# Side-chain replacements in a minibinder against a DUF3991 domain-containing protein

The target is a DUF3991 domain-containing protein from Bacilli, and the sequence used may represent a single domain. Its binding site combines a helical surface with neighbouring strands and loops. All structures and changes in binding described here are computed, and none is measured.

Target sequence: MAQTIMECSYGEAVRFLTGKEISKFDQTLIPKREFSYKLKDVSNPIAMRGYLKNQRQLSDETIDYFINQGVLSQANFKDRGAEYYAPVIVFKHFDSTHKMQGMALQGTQNDFNLYPERGKLKKILGTDSIAVL

Starting binder sequence: HEEEEEEEEAEEEEEAFMALLARLASSPNSKKQAALIRLGNMYKQSMEALSKIDDEKKQRRITRDFYKLMRDKAEIILAAIEDDDDDDEEEEEH

Predicted complex (target, then binder):
Amino acid sequence: MAQTIMECSYGEAVRFLTGKEISKFDQTLIPKREFSYKLKDVSNPIAMRGYLKNQRQLSDETIDYFINQGVLSQANFKDRGAEYYAPVIVFKHFDSTHKMQGMALQGTQNDFNLYPERGKLKKILGTDSIAVL
Amino acid sequence: HEEEEEEEEAEEEEEAFMALLARLASSPNSKKQAALIRLGNMYKQSMEALSKIDDEKKQRRITRDFYKLMRDKAEIILAAIEDDDDDDEEEEEH
């Protein structure tokens, strides 16, 4: 096969490395149930900014970009087994019609009693197969 | 030179993410193959959105940081795979 097509972007290299057309397989994983977002986004996501800046060395510019795209927010969340609400990062997952189909939740605080292996909440609800970010 | 360092950092972050995808692609585990597909779709759609940033320096900075977020997303997805056989209730209670 001609290797000259491999001088494309790294994104095209990922598709080549997998040997698959990613978008076609993803369609079989799209859920048919409706997702209902029930968390309340906070207006000043201080815990999320602190986490992303301090733990991941992201710039405020990047954080603001993804907040403005509507894919990042902070909410207070009470996980199963917790005695408290804690601030979490919400990665929102939208379909091509901009309807929310799921989310990923990332805890911003350690709790090794509740999360012995990971220390923080990591959870996915709905689907992430069609998300931006 | 700062621009060269930023470009090197972006390339390093991209390589780290691509190595993760390659590792998932080499696994015979069907759940990890499904994770690869999910990450690939997120990556493709995210890069399309990022390509529309009209300031080249801003685009490079945000793209470098994007790969850091994609690694966080991969960790969340892999954690969900490990918890797959646990049918926890949804977080609707208050």

The 94-residue binder initially lays helix 3 along the target from Glu61 and Tyr65, past Phe91, to Arg118, with further contacts from helix 2. Each trial modifies the incumbent, the best design up to that point.

## Helices 2 and 3 of the binder

The first trial combines Lys31Arg and Gln45Asn in helix 2 with Glu75Asp in helix 3. Lys31 has no lasting partner, Gln45 grazes target residues 130 to 132, and Glu75 grazes target Arg56 and Lys122. This binder is predicted to bind more strongly and becomes the incumbent. Asn45 hydrogen-bonds to the backbone of target Ile130 and Ala131, Asp75 meets target Lys122, and Arg31 remains free. The shorter side chains may fit more closely, although their effects cannot be separated.

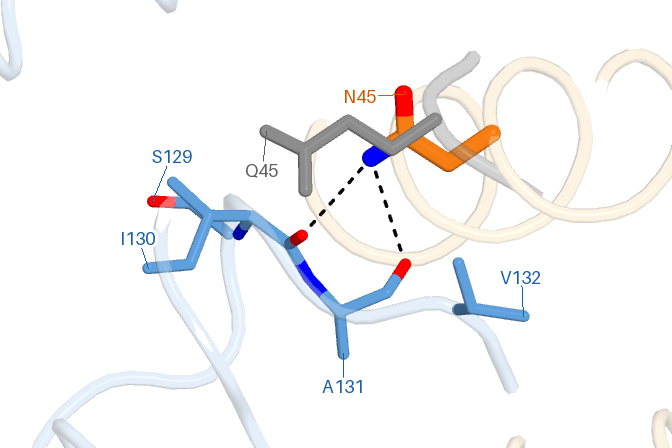
Gln45Asn beside target Ile130, Ala131 and Val132, with the old side chain gray, the new one orange and target residues blue. Dashes in these pictures mark polar contacts in a single prediction; the text follows the consensus of the predictions, so the two can differ.

Trial 2 introduces Asn45Met, Lys58Arg and Phe66Leu. Asn45 makes the backbone bonds just described, Lys58 touches target Glu61, and binder Phe66 rests against target Phe66 and Leu133. The variant loses much of its predicted affinity and is discarded. Met45 moves to target Phe94, Asp95 and His98, while Leu66 retains only target Phe66. Arg58 gains a salt bridge to Glu61, but the lost hydrogen bonds and aromatic surface probably outweigh it.

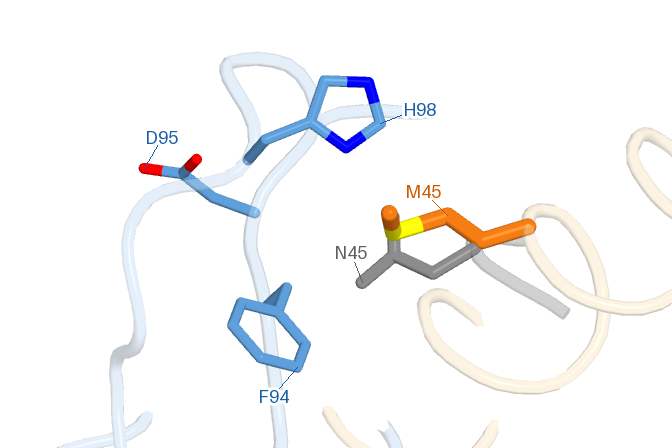
Asn45Met near target Phe94, Asp95 and His98, with the old binder superimposed on the new pose.

Trial 3 makes Arg71Gln and Lys73Gln in helix 3. Arg71 has no regular partner, whereas Lys73 contacts target Phe91, His93 and Leu133. The predicted verdict is favorable, and both replacements are carried forward. Gln73 keeps Phe91 and a hydrogen bond to His93 but releases Leu133, and binder Arg38 now also bonds to His93. A neutral amide may be easier than a charge to bury beside Phe91, though Gln71, which lacks a partner, could also contribute.

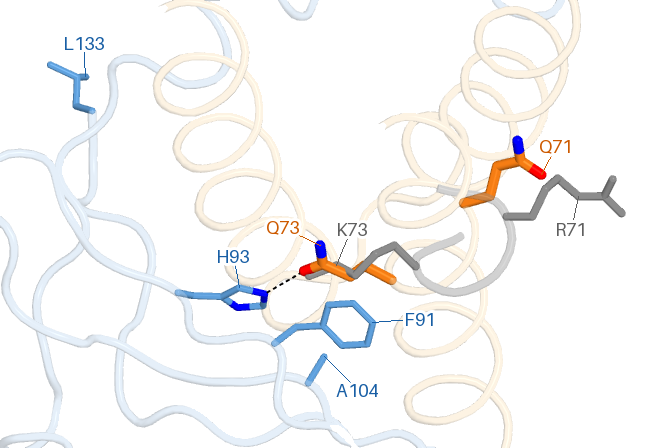
Lys73Gln and Arg71Gln, with target Phe91, His93, Ala104 and Leu133.

## The binding face of helix 3

Trial 4 tests Asp65Leu and Gln73Met. Asp65 hydrogen-bonds to target Ser59 and Thr62, and Gln73 to target His93. This binder is expected to bind far more weakly than the incumbent. Leu65 still touches target Leu58 and Thr62, and Met73 touches Phe91, but the hydrogen bonds disappear. Nonpolar side chains presumably leave these polar target groups unsatisfied.

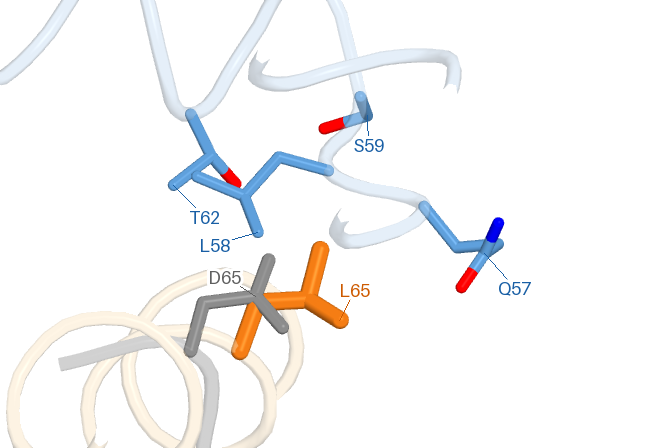
Asp65Leu with target Gln57, Leu58, Ser59 and Thr62.

Trial 5 brings together Gln33Ile, Arg61Tyr and Leu69Phe. Gln33 touches target Ile130, Arg61 forms a salt bridge with target Glu61, and Leu69 sits among target Leu52, Leu58, Phe66 and Phe91. The variant loses predicted affinity. Ile33 meets target Tyr10, and Tyr61 trades the bridge for a hydrogen bond to target Ser59, while binder Lys58 takes over pairing with Glu61. Phe69 exchanges Leu52 and Leu58 for target Val71 and Leu72, suggesting that the ring fits the leucine's pocket poorly.

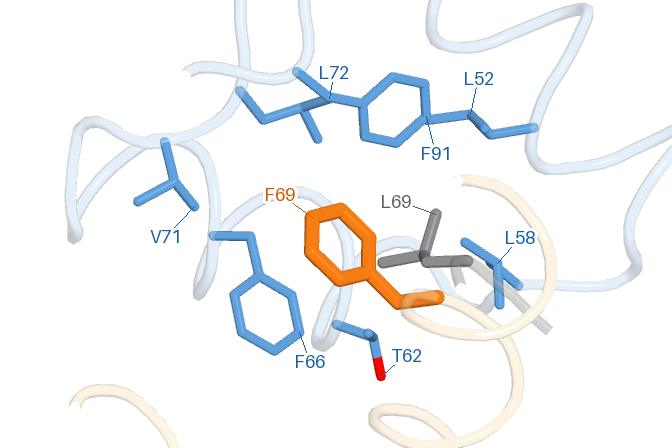
Leu69Phe among target Leu52, Leu58, Phe66, Val71, Leu72 and Phe91.

In trial 6, Lys44Met accompanies Asp72Pro. Lys44 makes no lasting contact, while Asp72 forms a salt bridge with target Arg56. The computed verdict is unfavorable. Met44 stays free, and Pro72 lies against Arg56 and target Phe91 without a charge. Binder Asp75 picks up the bridge, so proline's disruption of the helix may matter more than the lost ion pair.

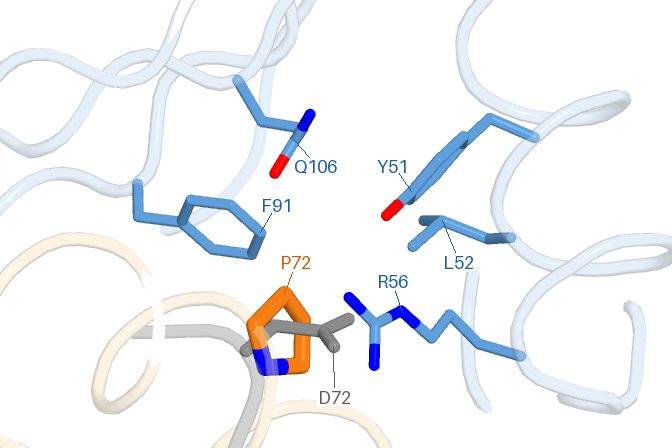
Asp72Pro with target Arg56, Phe91 and Gln106.

Trial 7 applies Tyr43Thr, Phe66Ile and Ala79Gln. Tyr43 leans on target Leu17 and Thr18, binder Phe66 on target Phe66, and Ala79 on target Arg118 and Lys122. This binder is predicted to bind much more weakly. Thr43 scarcely reaches Leu17, Ile66 keeps its partner, Gln79 loses Arg118, and binder Leu50 leaves target Tyr65. Both replacements of binder Phe66 accompany large losses, which implicates the ring without isolating it.

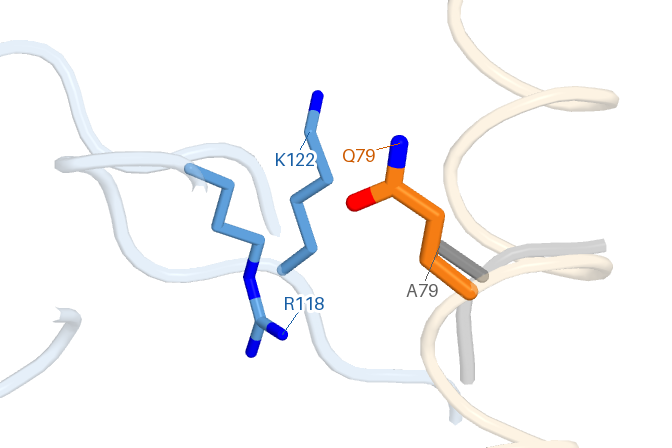
Ala79Gln beside target Arg118 and Lys122.

## The margins of the interface

Trial 8 pairs Arg31Val with Asp88Gln in the binder's acidic tail. Arg31 by now hydrogen-bonds to the backbone of target Ile124, while Asp88 has no regular partner. The variant roughly keeps its predicted affinity and is not adopted. Val31 only brushes Ile124, but Gln88 bonds to the backbone of target Ser36 and Lys38. The changes may offset each other, or both may matter little.

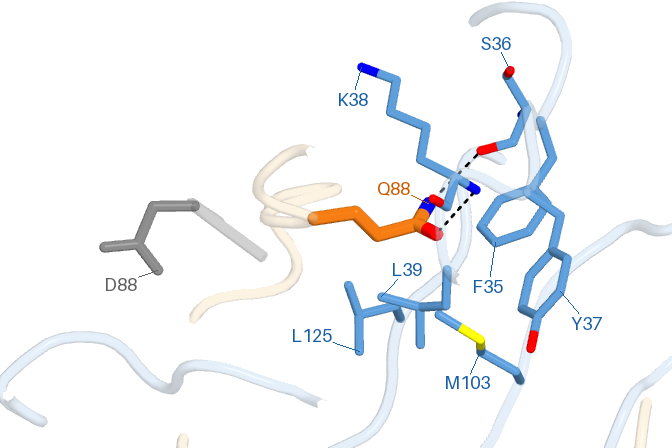
Asp88Gln near target Ser36, Lys38 and Met103, with the old binder superimposed on the new pose.

Trial 9 comprises Gln33Glu, Ala80Leu and Glu92Ser. Gln33 touches target Ile130, Ala80 touches target Ile124, and Glu92 grazes target Tyr85. The predicted verdict is unfavorable. Glu33 gives up Ile130 and only skims target Phe25 and Gln27, Leu80 finds no additional partner, and Ser92 is free. A charge at position 33 may suit these largely nonpolar surroundings poorly.

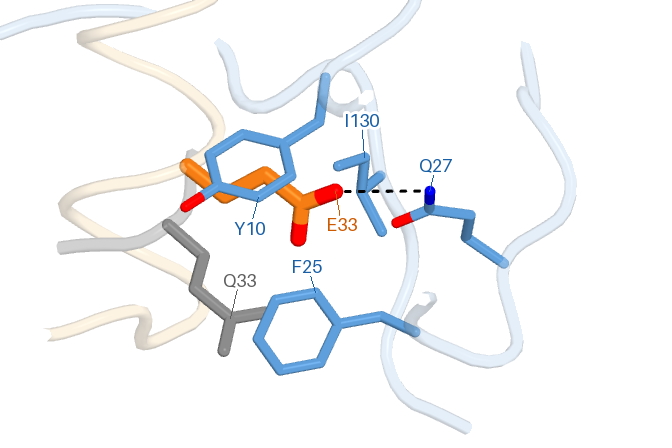
Gln33Glu with target Tyr10, Phe25, Gln27 and Ile130.

Trial 10 places Glu14Leu and Glu15Trp in helix 1 and Ser30Pro in helix 2. Neither glutamate holds the target, and Ser30 brushes target Ile130. This binder is expected to bind more weakly than the incumbent. Leu14 reaches target Met6, Trp15 reaches target Ile5 and Leu17, and Pro30 has no partner. Helix 2 meanwhile loses contacts with target Val71, Gly102 and Ile130, so the new hydrophobic contacts may come at its expense.

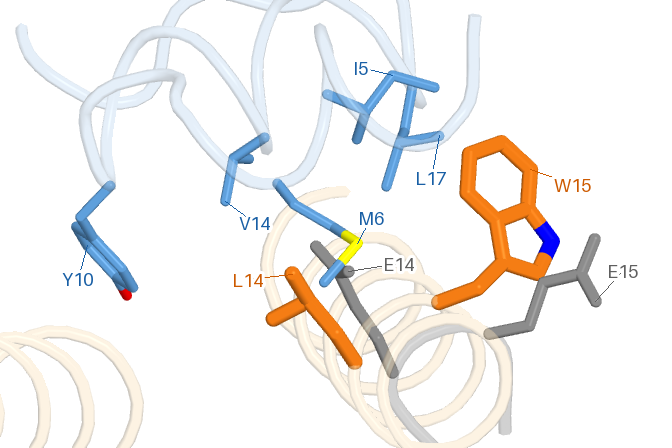
Glu14Leu and Glu15Trp with target Ile5, Met6, Tyr10, Val14 and Leu17.

## The target's strands and their surroundings

Trial 11 makes Arg38Asn and Leu50Ile in helix 2. Arg38 hydrogen-bonds to target His93, touches Gln101 and Gly102, and forms a salt bridge with Asp128, while Leu50 rests on target Tyr65. The variant gains predicted affinity and becomes the incumbent. Asn38 merely touches His93, and Ile50 adds a hydrogen bond to Tyr65 through its own backbone. As the binder moves, Arg31 bonds to target Thr127 and Gln33 meets target Phe25 and Leu29, although Asp65 loses its bond to the backbone of target Ser59. Removing the long arginine may let helix 2 settle better, but neither replacement is tested alone.

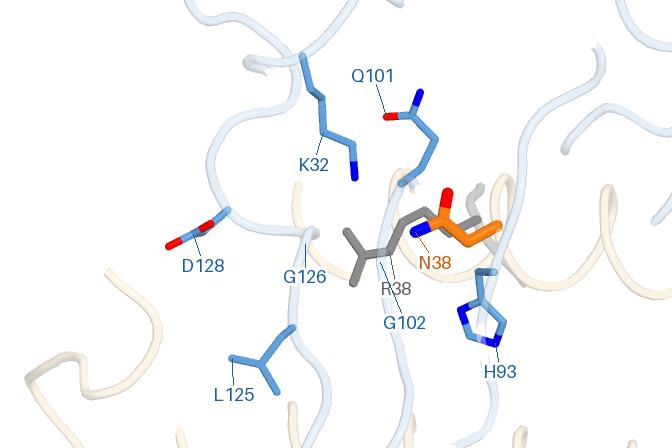
Arg38Asn with target His93, Gln101, Gly102 and Asp128.

Trial 12 combines Met42Phe and Ile76Val. Met42 lies against target Val71 and His93, and Ile76 against target Phe91, Ala104, Gln106, Lys122 and Lys123. The computed verdict is neutral, so the incumbent stays. Phe42 keeps both partners and Val76 loses only Phe91, suggesting that these hydrophobic positions allow some variation in size.

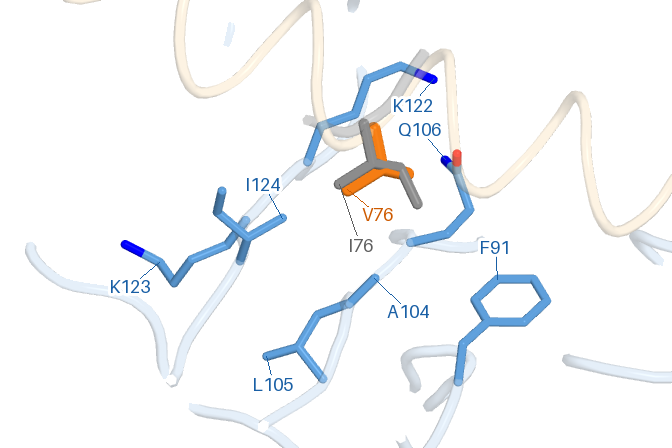
Ile76Val with target Phe91, Ala104, Gln106, Lys122 and Lys123.

Trial 13 couples Ile76Val, at that same site on the strands, with Asp88Glu, where the aspartate has no lasting contact. This binder is predicted to bind about as strongly as the incumbent, which is retained. Val76 again releases target Phe91 and Glu88 stays free, so isoleucine's extra carbon appears dispensable.

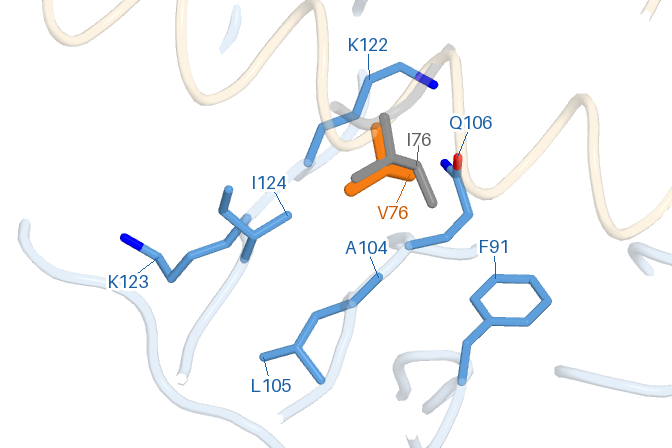
Ile76Val against target Phe91, Ala104, Gln106 and Lys122.

Trial 14 joins Met42Phe to Ala79Ser. Met42 touches target Val71 and His93, and Ala79 touches target Arg118 and Lys122. The variant's predicted affinity is essentially unchanged, and it is set aside. Both positions keep their partners, and Ser79 adds a hydrogen bond to Arg118. That bond may simply replace one to water.

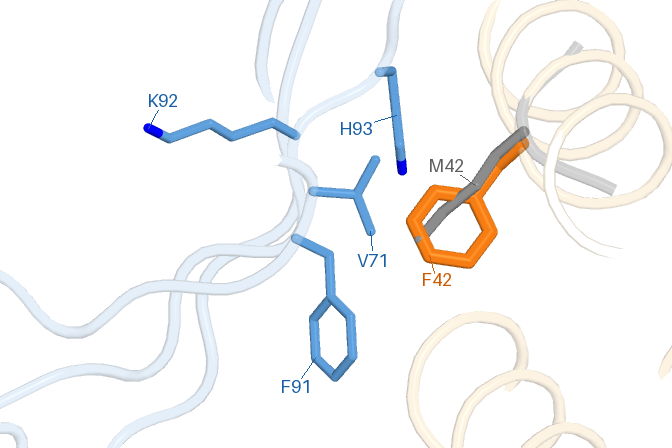
Met42Phe beside target Val71, Phe91, Lys92 and His93.

## Helix 1 and the target's N-terminal region

Trial 15 introduces Ser26Pro, Tyr43Asn and Glu82Asp. Ser26 has no regular partner, Tyr43 now only grazes target Phe16, and Glu82 forms a salt bridge with target Arg118. The predicted verdict is unfavorable. Pro26 meets target Leu17, Asn43 makes no lasting contact, and Asp82 seems too short to hold Arg118. The lost bridge may contribute, as may the loss of the Arg31 and Gln33 contacts gained in trial 11.

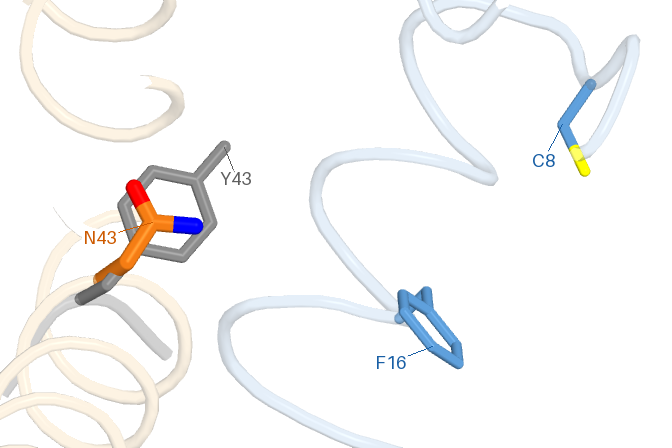
Tyr43Asn with target Cys8 and Phe16.

Trial 16 makes Leu21Phe and Ala25Pro in helix 1. Leu21 rests against target Ala13 and Leu17, and Ala25 against target Val14. This binder is expected to bind more weakly than the incumbent. Both positions lose those partners, leaving Phe21 to brush target Glu21 and Pro25 to brush target Phe25. A bulkier side chain and a helix-breaking proline probably disturb the fit between the helices.

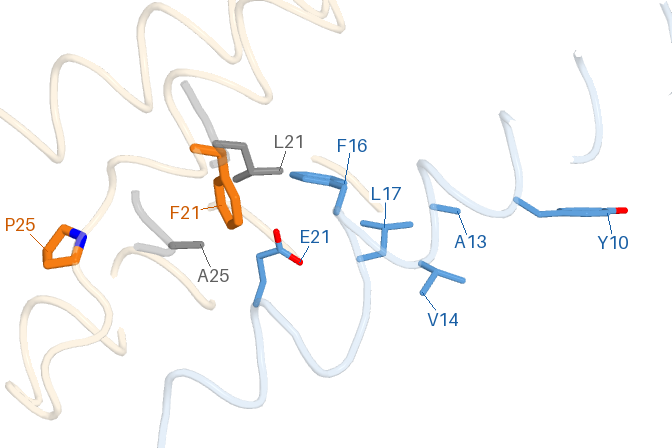
Leu21Phe and Ala25Pro with target Ala13, Val14, Leu17 and Glu21.

## The interface as a whole

The best design is that of trial 11, carrying Lys31Arg, Arg38Asn, Gln45Asn, Leu50Ile, Arg71Gln, Lys73Gln and Glu75Asp. It is predicted to bind far more strongly than the starting binder, and its interface is modelled with confidence.

Final binder sequence: HEEEEEEEEAEEEEEAFMALLARLASSPNSRKQAALINLGNMYKNSMEAISKIDDEKKQRRITRDFYKLMQDQADIILAAIEDDDDDDEEEEEH

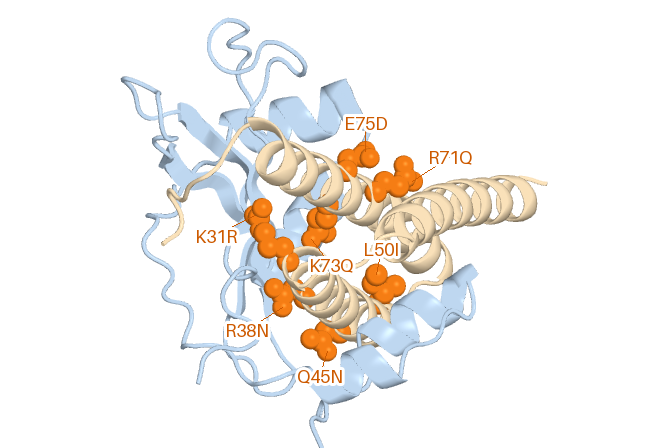
The final complex, with the target pale blue, the binder pale orange and the side chains that differ from the start as orange spheres.

Because replacements come in groups, preferences at single positions remain inferences. The predictions favor a hydrophobic core on helix 3, with an aromatic residue at binder position 66 against target Phe66, leucine at 69 against target Leu58 and Phe91, and isoleucine or valine at 76 on the strands. Around it they favor matched polar groups: binder Asp65 with target Thr62, Gln73 with His93, and the charges of Asp72 and Glu82 with Arg56 and Arg118.

On helix 2, the predictions favor asparagine at 38, methionine or phenylalanine at 42, and isoleucine at 50 against target Tyr65. On helix 1, they favor Leu21 and Ala25 against the target's N-terminal helix. They disfavor combinations that put proline into helices, exchange hydrogen-bonding side chains for nonpolar ones, or remove the rings at binder positions 43 and 66, and they give no consistent reward for added bulk or extra peripheral contacts.